The target was the Ig-like domain of rat (Rattus norvegicus) embigin.

Target sequence: EQTRVSEQNITLERPSHLELECTFTATEDVMSMNVTWKKDDALLETTDGFNTTKMGDTLYSQYRFTVFNSKQMGKYSCFLGEELRGTFNIRVPK

Starting binder, a nanobody (both chains numbered sequentially): QVQLVESGGGLVQPGGSLRLSCAASGFTISNYLMAWFRQAPGKEREGVSWLNGRFGIRTYVDSVKDRFTISRHNANNTVYLQMNMLKPEDTAIYYCAARSDLTISDSNTNFDYWGQGTQVTVSS

In silico complex, binder last:
């Protein structure tokens, strides 16, 4: 499964505006599926930071943080339907 | 041979917009941390925006968030910086840079490759 190939820890040196992004080929099947994001395996609400756009043949799903700080560290995952498509292990050291 | 070539700088009035381009050759941008730095007269060079090409992570310093957008076009191996609502304090030489170590997504250090820079001047 290509979407789980990167569980590498990713560091931010400071609180910052952060955008996480997963991309998908925009086929008819993909356009009918839901994209969801999770933090530490818990569903993230779509009301904050969530955006999905199509540009050409690519569907982009983004999850944005106005300020990403140590309270928000963790494992973030994006899903297309029930399929895991990306994983981000994000730390902000002190 | 690695090259980063910036373009798109110029003179613009406050509130205006510019789009900088950074054409990369000799490596694939999706394997690097790509960044825009700027250096104003008399100041240290500072990172303003980063694109982690492997992991789909973009970051911005607070002073440019909501005004600057970093993006890429993989087919052209090019990174962009869209700069909106420009202010006189954005005046600087802007540099594109690439770092092979992707584990720190907002690093100000250890960049392997640098462009020549492009001047952006915001003047009323």
């Amino acid at each position: 499964e290509q979407t789980r190939v990167s569980e590498q820890n990713i560091t931010l040196e400071r609180p910052s505006h952060l955008e996480l992004e997963c991309t998908f080929t925009a086929t008819e099947d993909v356009m009918s599926m839901n994209v969801t994001w999770k933090k530490d395996d818990a569903l993230l609400e779509t009301t904050d930071g969530f955006n999905t756009t199509k540009m050409g043949d690519t569907l982009y799903s983004q999850y944005r943080f106005t300020v990403f700080n140590s309270k928000q560290m963790g494992k973030y995952s994006c899903f297309l339907g029930e399929e895991l498509r990306g994983t981000f292990n994000i730390r902000v050291p002190k | 041979q690695v090259q980063l070539v910036e373009s798109g700088g110029g003179l613009v009035q406050p509130g205006g917009s510019l789009r900088l381009s950074c054409a990369a050759s000799g490596f694939t941008i999706s394997n690097y941390l790509m960044a825009w730095f700027r250096q104003a007269p008399g100041k240290e060079r500072e990172g303003v925006s980063w694109l982690n090409g492997r992991f789909g992570i973009r970051t911005y310093v607070d002073s440019v968030k909501d005004r600057f957008t970093i993006s890429r076009h993989n087919a052209n191996n090019t990174v962009y910086l869209q700069m909106n609502m420009l202010k006189p304090e954005d005046t600087a030489i802007y540099y594109c840079a690439a770092r092979s170590d992707l584990t720190i997504s907002d690093s100000n250090t250890n960049f392997d490759y640098w462009g020549q820079g492009t001047q952006v001047t915001v003047s009323s």

All structures and effects described here are predictions from a structural model, and none was verified by measurement.

## Step 1: binder positions 50 and 106

The W50→Q, D106→Q variant was a drop, predicted to bind the target much worse. W50 in CDR2 had only grazed target R14. D106 in CDR3 had formed a salt bridge with R14, rested against target L12 and E13, and hydrogen-bonded to the backbone of E13 and R14. The variant could not be placed reliably on the target, so neither change could be singled out, and the starting design remained the baseline.

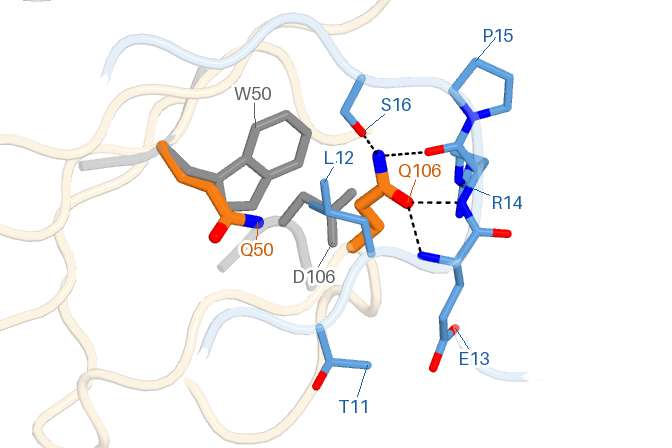
W50→Q and D106→Q near target L12, E13 and R14, with old side chains in gray, new ones in orange and target residues in blue. These views use one predicted model apiece and draw its polar contacts as dashes; the text counts only contacts that most of the models share.

## Step 2: binder positions 58 and 106

Once R58→L and D106→F were introduced, the predicted interaction weakened sharply. R58 in CDR2 had paired its backbone with target E19 and formed a salt bridge with target E21. Both changes replaced a charged side chain with a hydrophobic one at a polar site, which may explain why no dependable complex emerged.

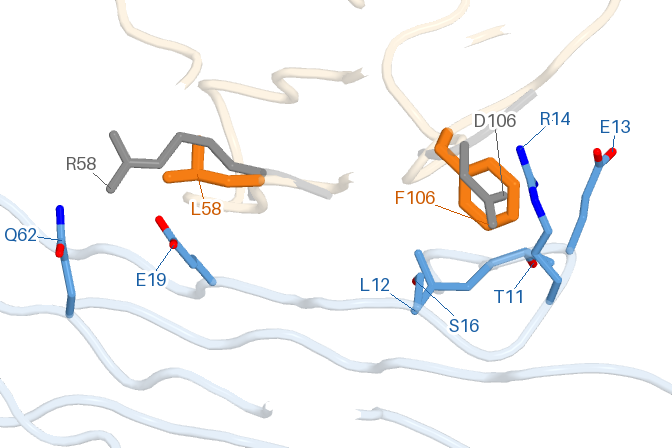
R58→L and D106→F laid onto the baseline pose, near target E13, R14 and E19.

## Step 3: binder positions 104 and 106

Flag on I104→K with D106→V: possible large affinity loss. I104 in CDR3 had leaned against target E13. Lysine might have complemented that acid, but valine could not supply the side-chain hydrogen bonds of D106. The binding geometry was too uncertain to separate these effects.

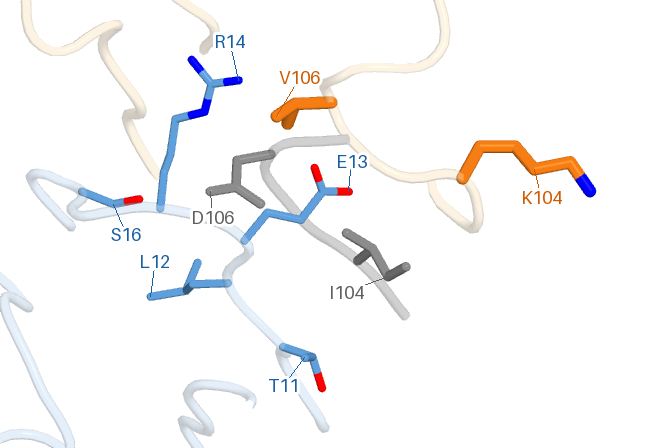
I104→K and D106→V beside target T11 through R14.

## Step 4: binder positions 52 and 57

With N52→L and I57→V in place, the binder was predicted to underperform the baseline. In CDR2, N52 had brushed target I10, and L52 just reached target Q8. V57 kept the hydrophobic neighbours of I57, target I10, L20 and F88.

Nearby, binder F55 lost target I10, binder T59 lost target L18, and binder Y60 lost its backbone bond to target H17. New contacts from binder T59, I104 and S105 apparently did not compensate for this looser fit.

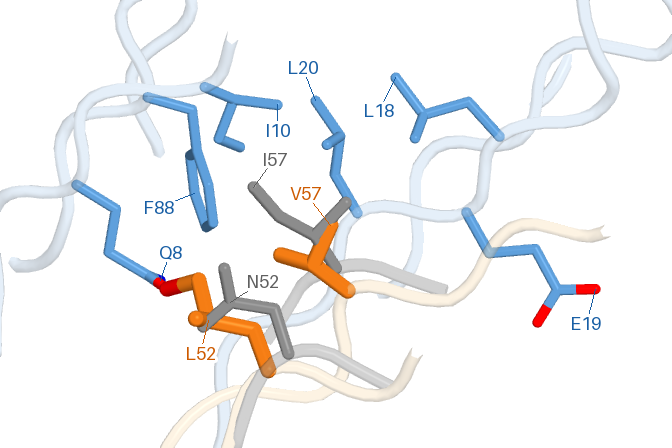
N52→L and I57→V among target Q8, I10, L20 and F88.

## Step 5: binder positions 56 and 105

Predicted affinity for the G56→E, S105→G variant went down steeply. Binder G56 and S105 had made backbone hydrogen bonds with target E21 and T11, respectively. No trustworthy placement was found. Glutamate may have been repelled by E21, and exchanging glycines in or out may have altered the shape of either loop.

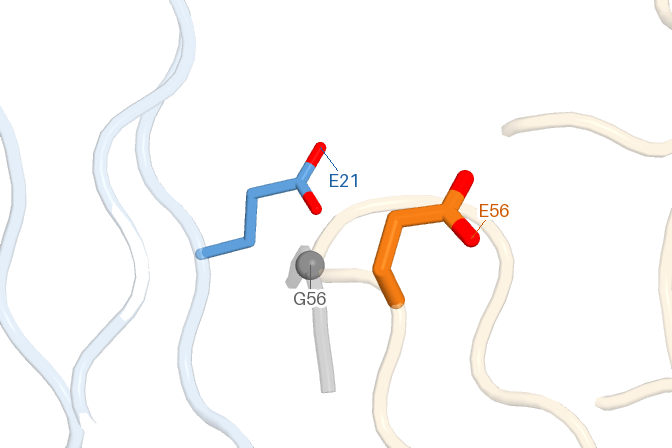
G56→E next to target E21.

## Step 6: binder positions 57 and 59

The I57→Y, T59→W variant was rejected, with far weaker binding expected. In CDR2, I57 had nestled among target I10, L20 and F88, and T59 had rested on target L18. The model gave no firm arrangement for the pair. Large rings could have crowded a stretch that lay close against the target's strands.

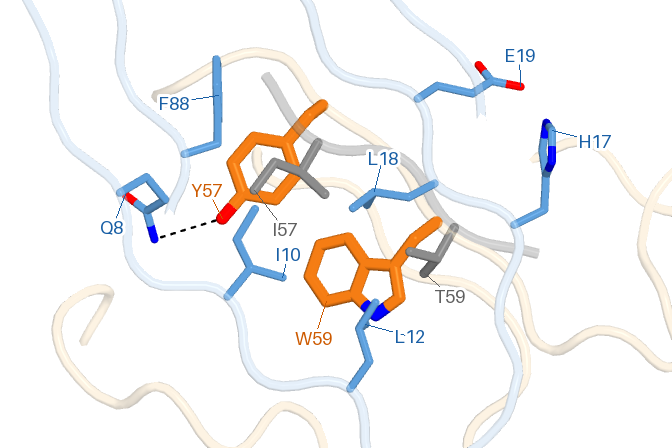
I57→Y and T59→W facing target I10, L18 and F88.

## Step 7: binder positions 57 and 58

Once I57→T and R58→Y were introduced, the modelled interaction became much weaker. Threonine offered less hydrophobic surface to target I10, L20 and F88, while tyrosine could not reproduce the salt bridge to target E21. With the complex unresolved, the cost could not be assigned to either change.

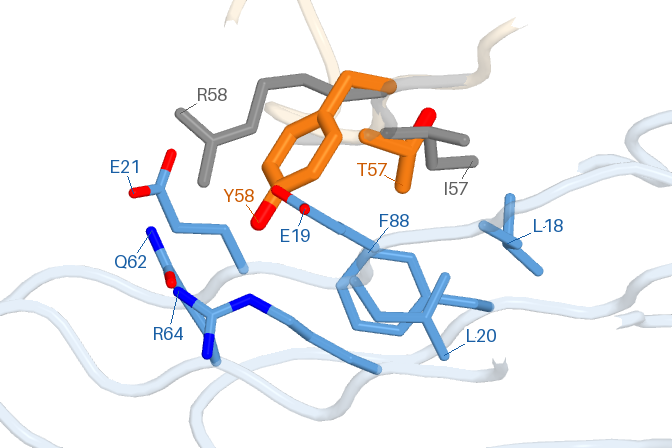
I57→T and R58→Y laid onto the baseline pose, beside target E19, L20, E21 and F88.

## Step 8: binder positions 55 and 106

Flag on F55→Y with D106→W: a likely large fall in predicted affinity. F55 in CDR2 had lain against target Q8 and I10. Tyrosine added only a hydroxyl, whereas tryptophan put a bulky ring where D106 had bonded to the target's E13–R14 loop. The latter seemed more disruptive, but there was no reliable pose to check.

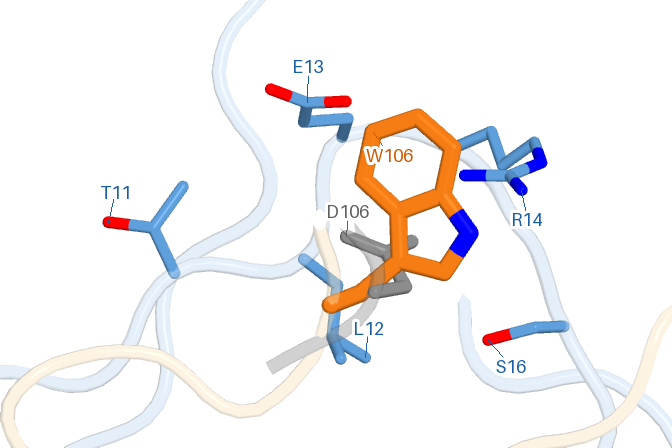
D106→W laid onto the baseline pose, near target L12, E13 and R14.

## Step 9: binder positions 57 and 107

With I57→T and S107→R in place, the binder was predicted to outbind the baseline by a wide margin. T57 gave up target I10 and F88, stayed against L20 and hydrogen-bonded to Q8. In CDR3, S107 had hardly reached target E13, but R107 lay along it and formed a salt bridge.

The binder's framework also engaged: E46 formed a salt bridge with target R14, the G47 backbone bonded to R14, and Y60 met target E19. Binder F55 lost target I10, and the backbone bonds from binder G56 and T103 disappeared. Better charge pairing around E13 and R14 plausibly helped, although neither change was isolated. Both were carried into the new baseline.

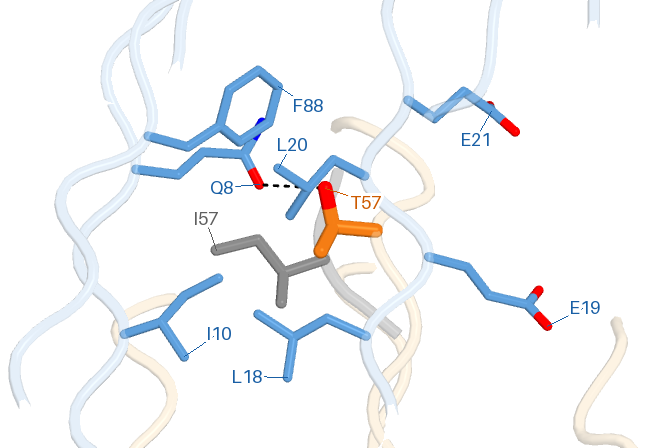
I57→T among target Q8, I10, L20 and F88.

## Step 10: binder positions 55 and 106

Predicted affinity for the F55→Y, D106→Q variant stayed about the same. Y55 touched target S6 and Q8, as F55 did in this baseline. Q106 lost the salt bridge to target R14 but kept hydrogen bonds to the backbone of E13 and R14, and added one to target S16. Binder R107 exchanged its salt bridge with E13 for a backbone bond, and binder G47 let go of R14.

This suggested that hydrogen bonding at position 106 mattered more than charge, at least in this design. Neither change was kept.

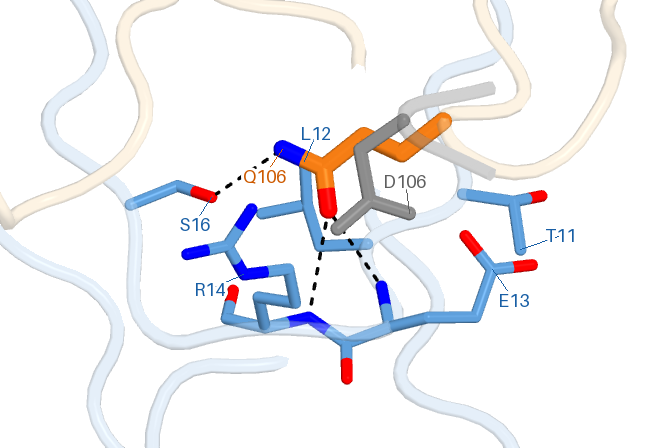
D106→Q beside target E13, R14 and S16.

## Step 11: binder positions 58 and 59

The R58→S, T59→R variant was a drop, computed to bind far worse. Serine removed the charge that had paired with target E21, and arginine placed a long, charged side chain at the contact with hydrophobic target L18. Moving the arginine along by one residue apparently did not preserve its role, though the complex was too uncertain to show why.

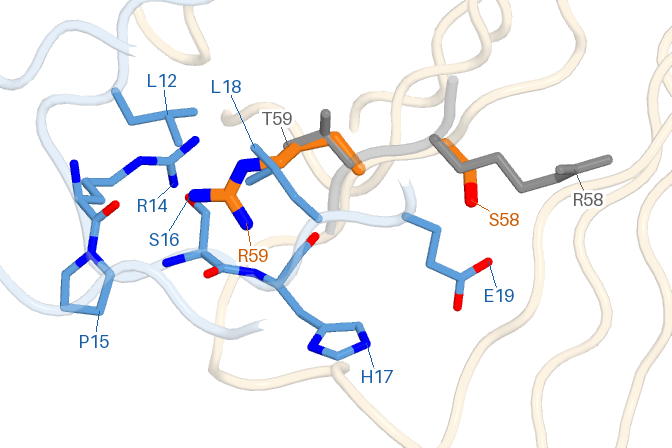
R58→S and T59→R laid onto the baseline pose, near target H17, L18 and E19.

## Step 12: binder positions 59 and 103

Once T59→I and T103→H were introduced, the predicted interaction strengthened. T59 had touched only target L18, while I59 spanned L18 and I10, as suits a compact hydrophobic side chain. In CDR3, H103 kept the contact of T103 with target N9 and added hydrogen bonds to the N9 backbone and to target T11.

Binder T57 gained a bond to the target's E21 backbone, and binder Y60 lost its packing against target H17. Either change could have driven the gain, and both entered the baseline.

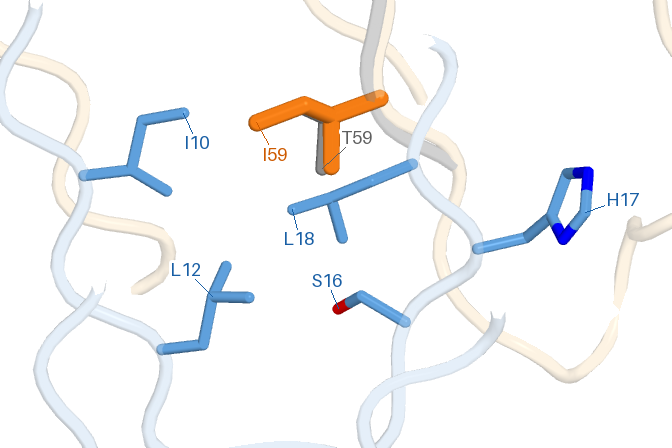
T59→I beside target I10, L12 and L18.

## Step 13: binder positions 58 and 59

Flag on R58→K with I59→F: possible severe loss of affinity in the model. In this baseline, R58 lay along target E19, with a salt bridge as well as backbone pairing. Lysine kept the charge but not the broad guanidinium group, and phenylalanine may have been too large for the space by target I10 and L18. No credible pose was available to distinguish these explanations.

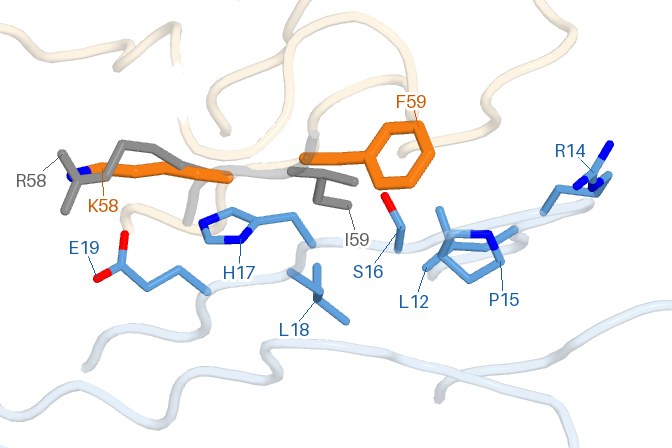
R58→K and I59→F near target H17, L18 and E19.

## Step 14: binder positions 57 and 106

With T57→R and D106→M in place, the binder was expected to fall far short of the baseline. T57 had fitted against target L20 while bonding to Q8 and the E21 backbone, a site probably too tight for arginine. Methionine lacked the polar tip with which D106 held the target's E13–R14 loop. The variant's position on the target remained undetermined.

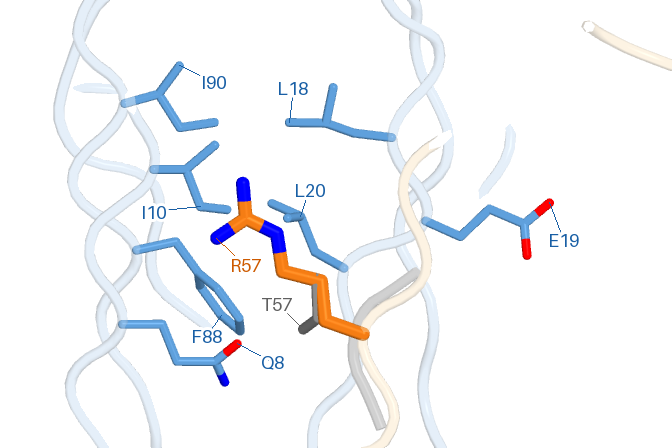
T57→R laid onto the baseline pose, among target Q8, I10, L20 and F88.

## Step 15: binder positions 58 and 59

Predicted affinity for the R58→L, I59→T variant dropped sharply, and no convincing complex formed. Leucine could not make the salt bridge with target E19, and threonine undid the substitution that had reached target I10. Earlier baselines had tolerated T59, so the loss of R58 was the likelier main cause.

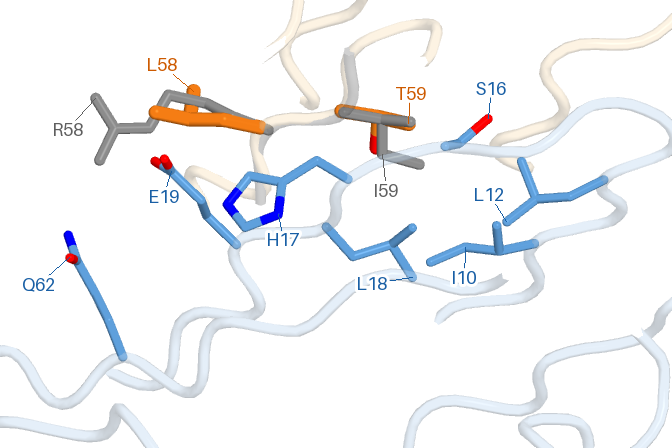
R58→L and I59→T laid onto the baseline pose, near target I10, L18 and E19.

## Step 16: binder positions 59 and 106

The I59→T, D106→F variant was discarded, its predicted binding much worse. Threonine again reduced the hydrophobic surface facing target I10 and L18, and phenylalanine removed the side-chain bonds to the target's E13–R14 loop. No pose was reliable, but the result matched every other variant with a hydrophobic residue at 106.

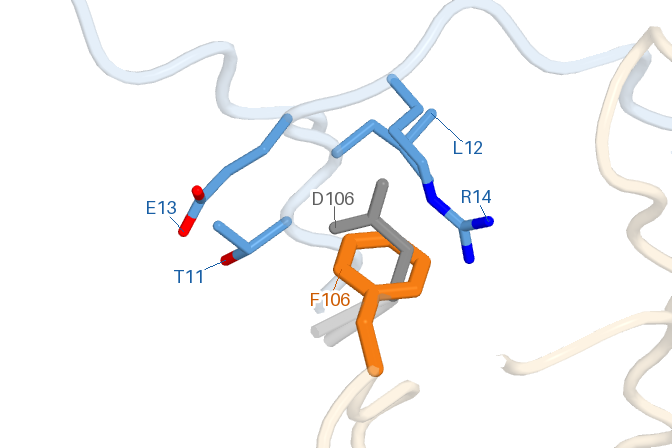
D106→F laid onto the baseline pose, beside target T11 through R14.

## Step 17: binder positions 104 and 107

Once I104→K and R107→E were introduced, the computed interaction weakened. I104 had paired its backbone with target N9 and T11 and rested on I10, whereas K104 only skimmed N9. E107 lost the salt bridge to target E13, instead touching L12 and bonding to S16 and the backbone of E13 and R14.

Binder H103 gained bonds to the backbone of target E7 and N9, while binder D106 lost its pairing with target T11. CDR3 seemed to have slipped along the strand into a less favorable fit.

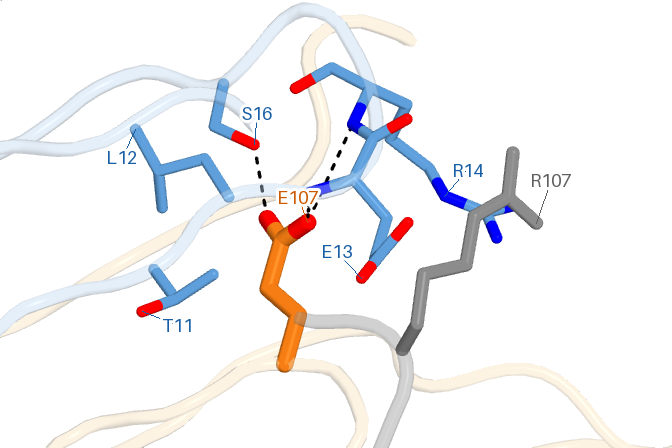
R107→E near target E13, R14 and S16, with the baseline binder laid onto the new pose.

## Step 18: binder positions 103 and 107

Flag on H103→R with R107→E: a large predicted affinity loss. R103 made only glancing contact with target N9, without the hydrogen bonds of H103. E107 stayed against target E13, setting like charges together where a salt bridge had been. Binder E46 and G47 also lost target R14. Both changes plausibly contributed.

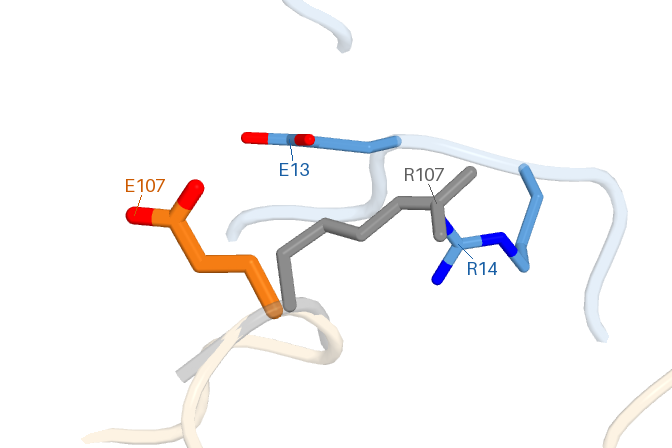
R107→E facing target E13 and R14.

## Step 19: binder positions 52 and 55

With N52→K and F55→I in place, the binder was predicted to trail the baseline by a long way. K52 pressed against target Q8, which N52 had scarcely touched. I55 left the site of F55 on target S6 and Q8 and met E21 instead. Binder T57 lost both target L20 and its bond to the E21 backbone, suggesting that this part of CDR2 had been displaced.

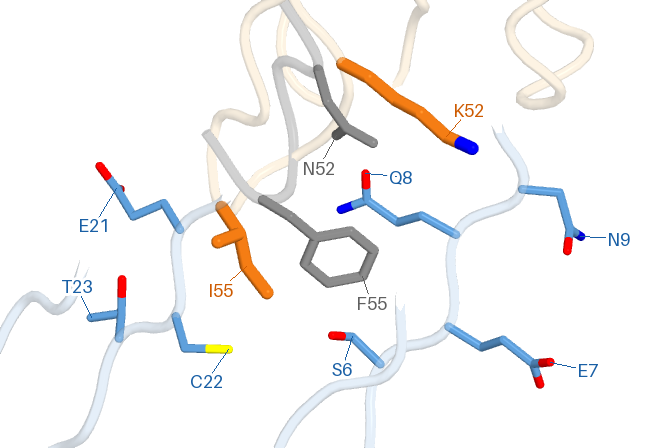
N52→K and F55→I near target S6, Q8 and E21.

## The resulting design

The best design was the baseline from step 12, carrying I57→T, T59→I, T103→H and S107→R. It was predicted to bind far better than the starting nanobody, with a confidently modelled interface.

Final sequence: QVQLVESGGGLVQPGGSLRLSCAASGFTISNYLMAWFRQAPGKEREGVSWLNGRFGTRIYVDSVKDRFTISRHNANNTVYLQMNMLKPEDTAIYYCAARSDLHISDRNTNFDYWGQGTQVTVSS

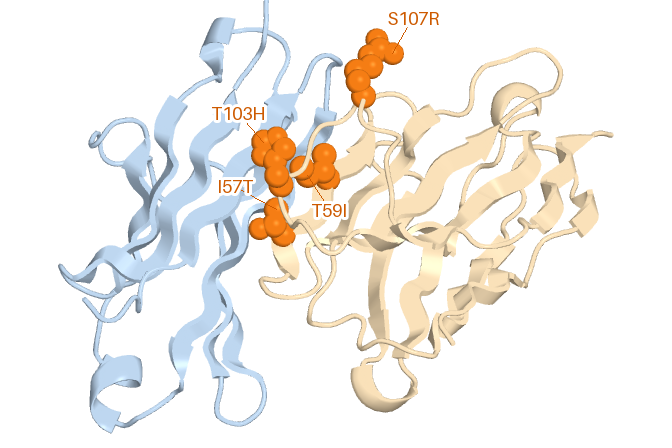
The whole final complex, with the target in pale blue, the binder in pale orange and side chains that differ from the start as orange spheres.

## What the predictions favored

The predictions favored a binder that paired its backbone with two target strands: binder I104 and D106 with target N9 and T11, and binder R58 and Y60 with target E19 and H17. Because changes came in pairs, the side-chain preferences are inferences.

In CDR2, the favored residues were an aromatic at 55 against target S6 and Q8, a compact threonine at 57 between Q8 and L20, arginine at 58 by the acidic E19 and E21, and isoleucine at 59 over I10 and L18.

In CDR3, they were histidine at 103 to bond with target N9 and T11, isoleucine at 104 against I10, aspartate or glutamine at 106 to bond with the E13–R14 backbone, and arginine at 107 opposite E13. In the binder's framework, E46 and G47 held target R14, D62 met target P15, and K65 reached target H17 and T66.

The predictions argued against hydrophobic residues at binder position 106, bulky ones at 57 or 59, lysine at 104 and glutamate at 107. Variants that replaced N52 or G56 also fared worse, as did every replacement of R58, even lysine.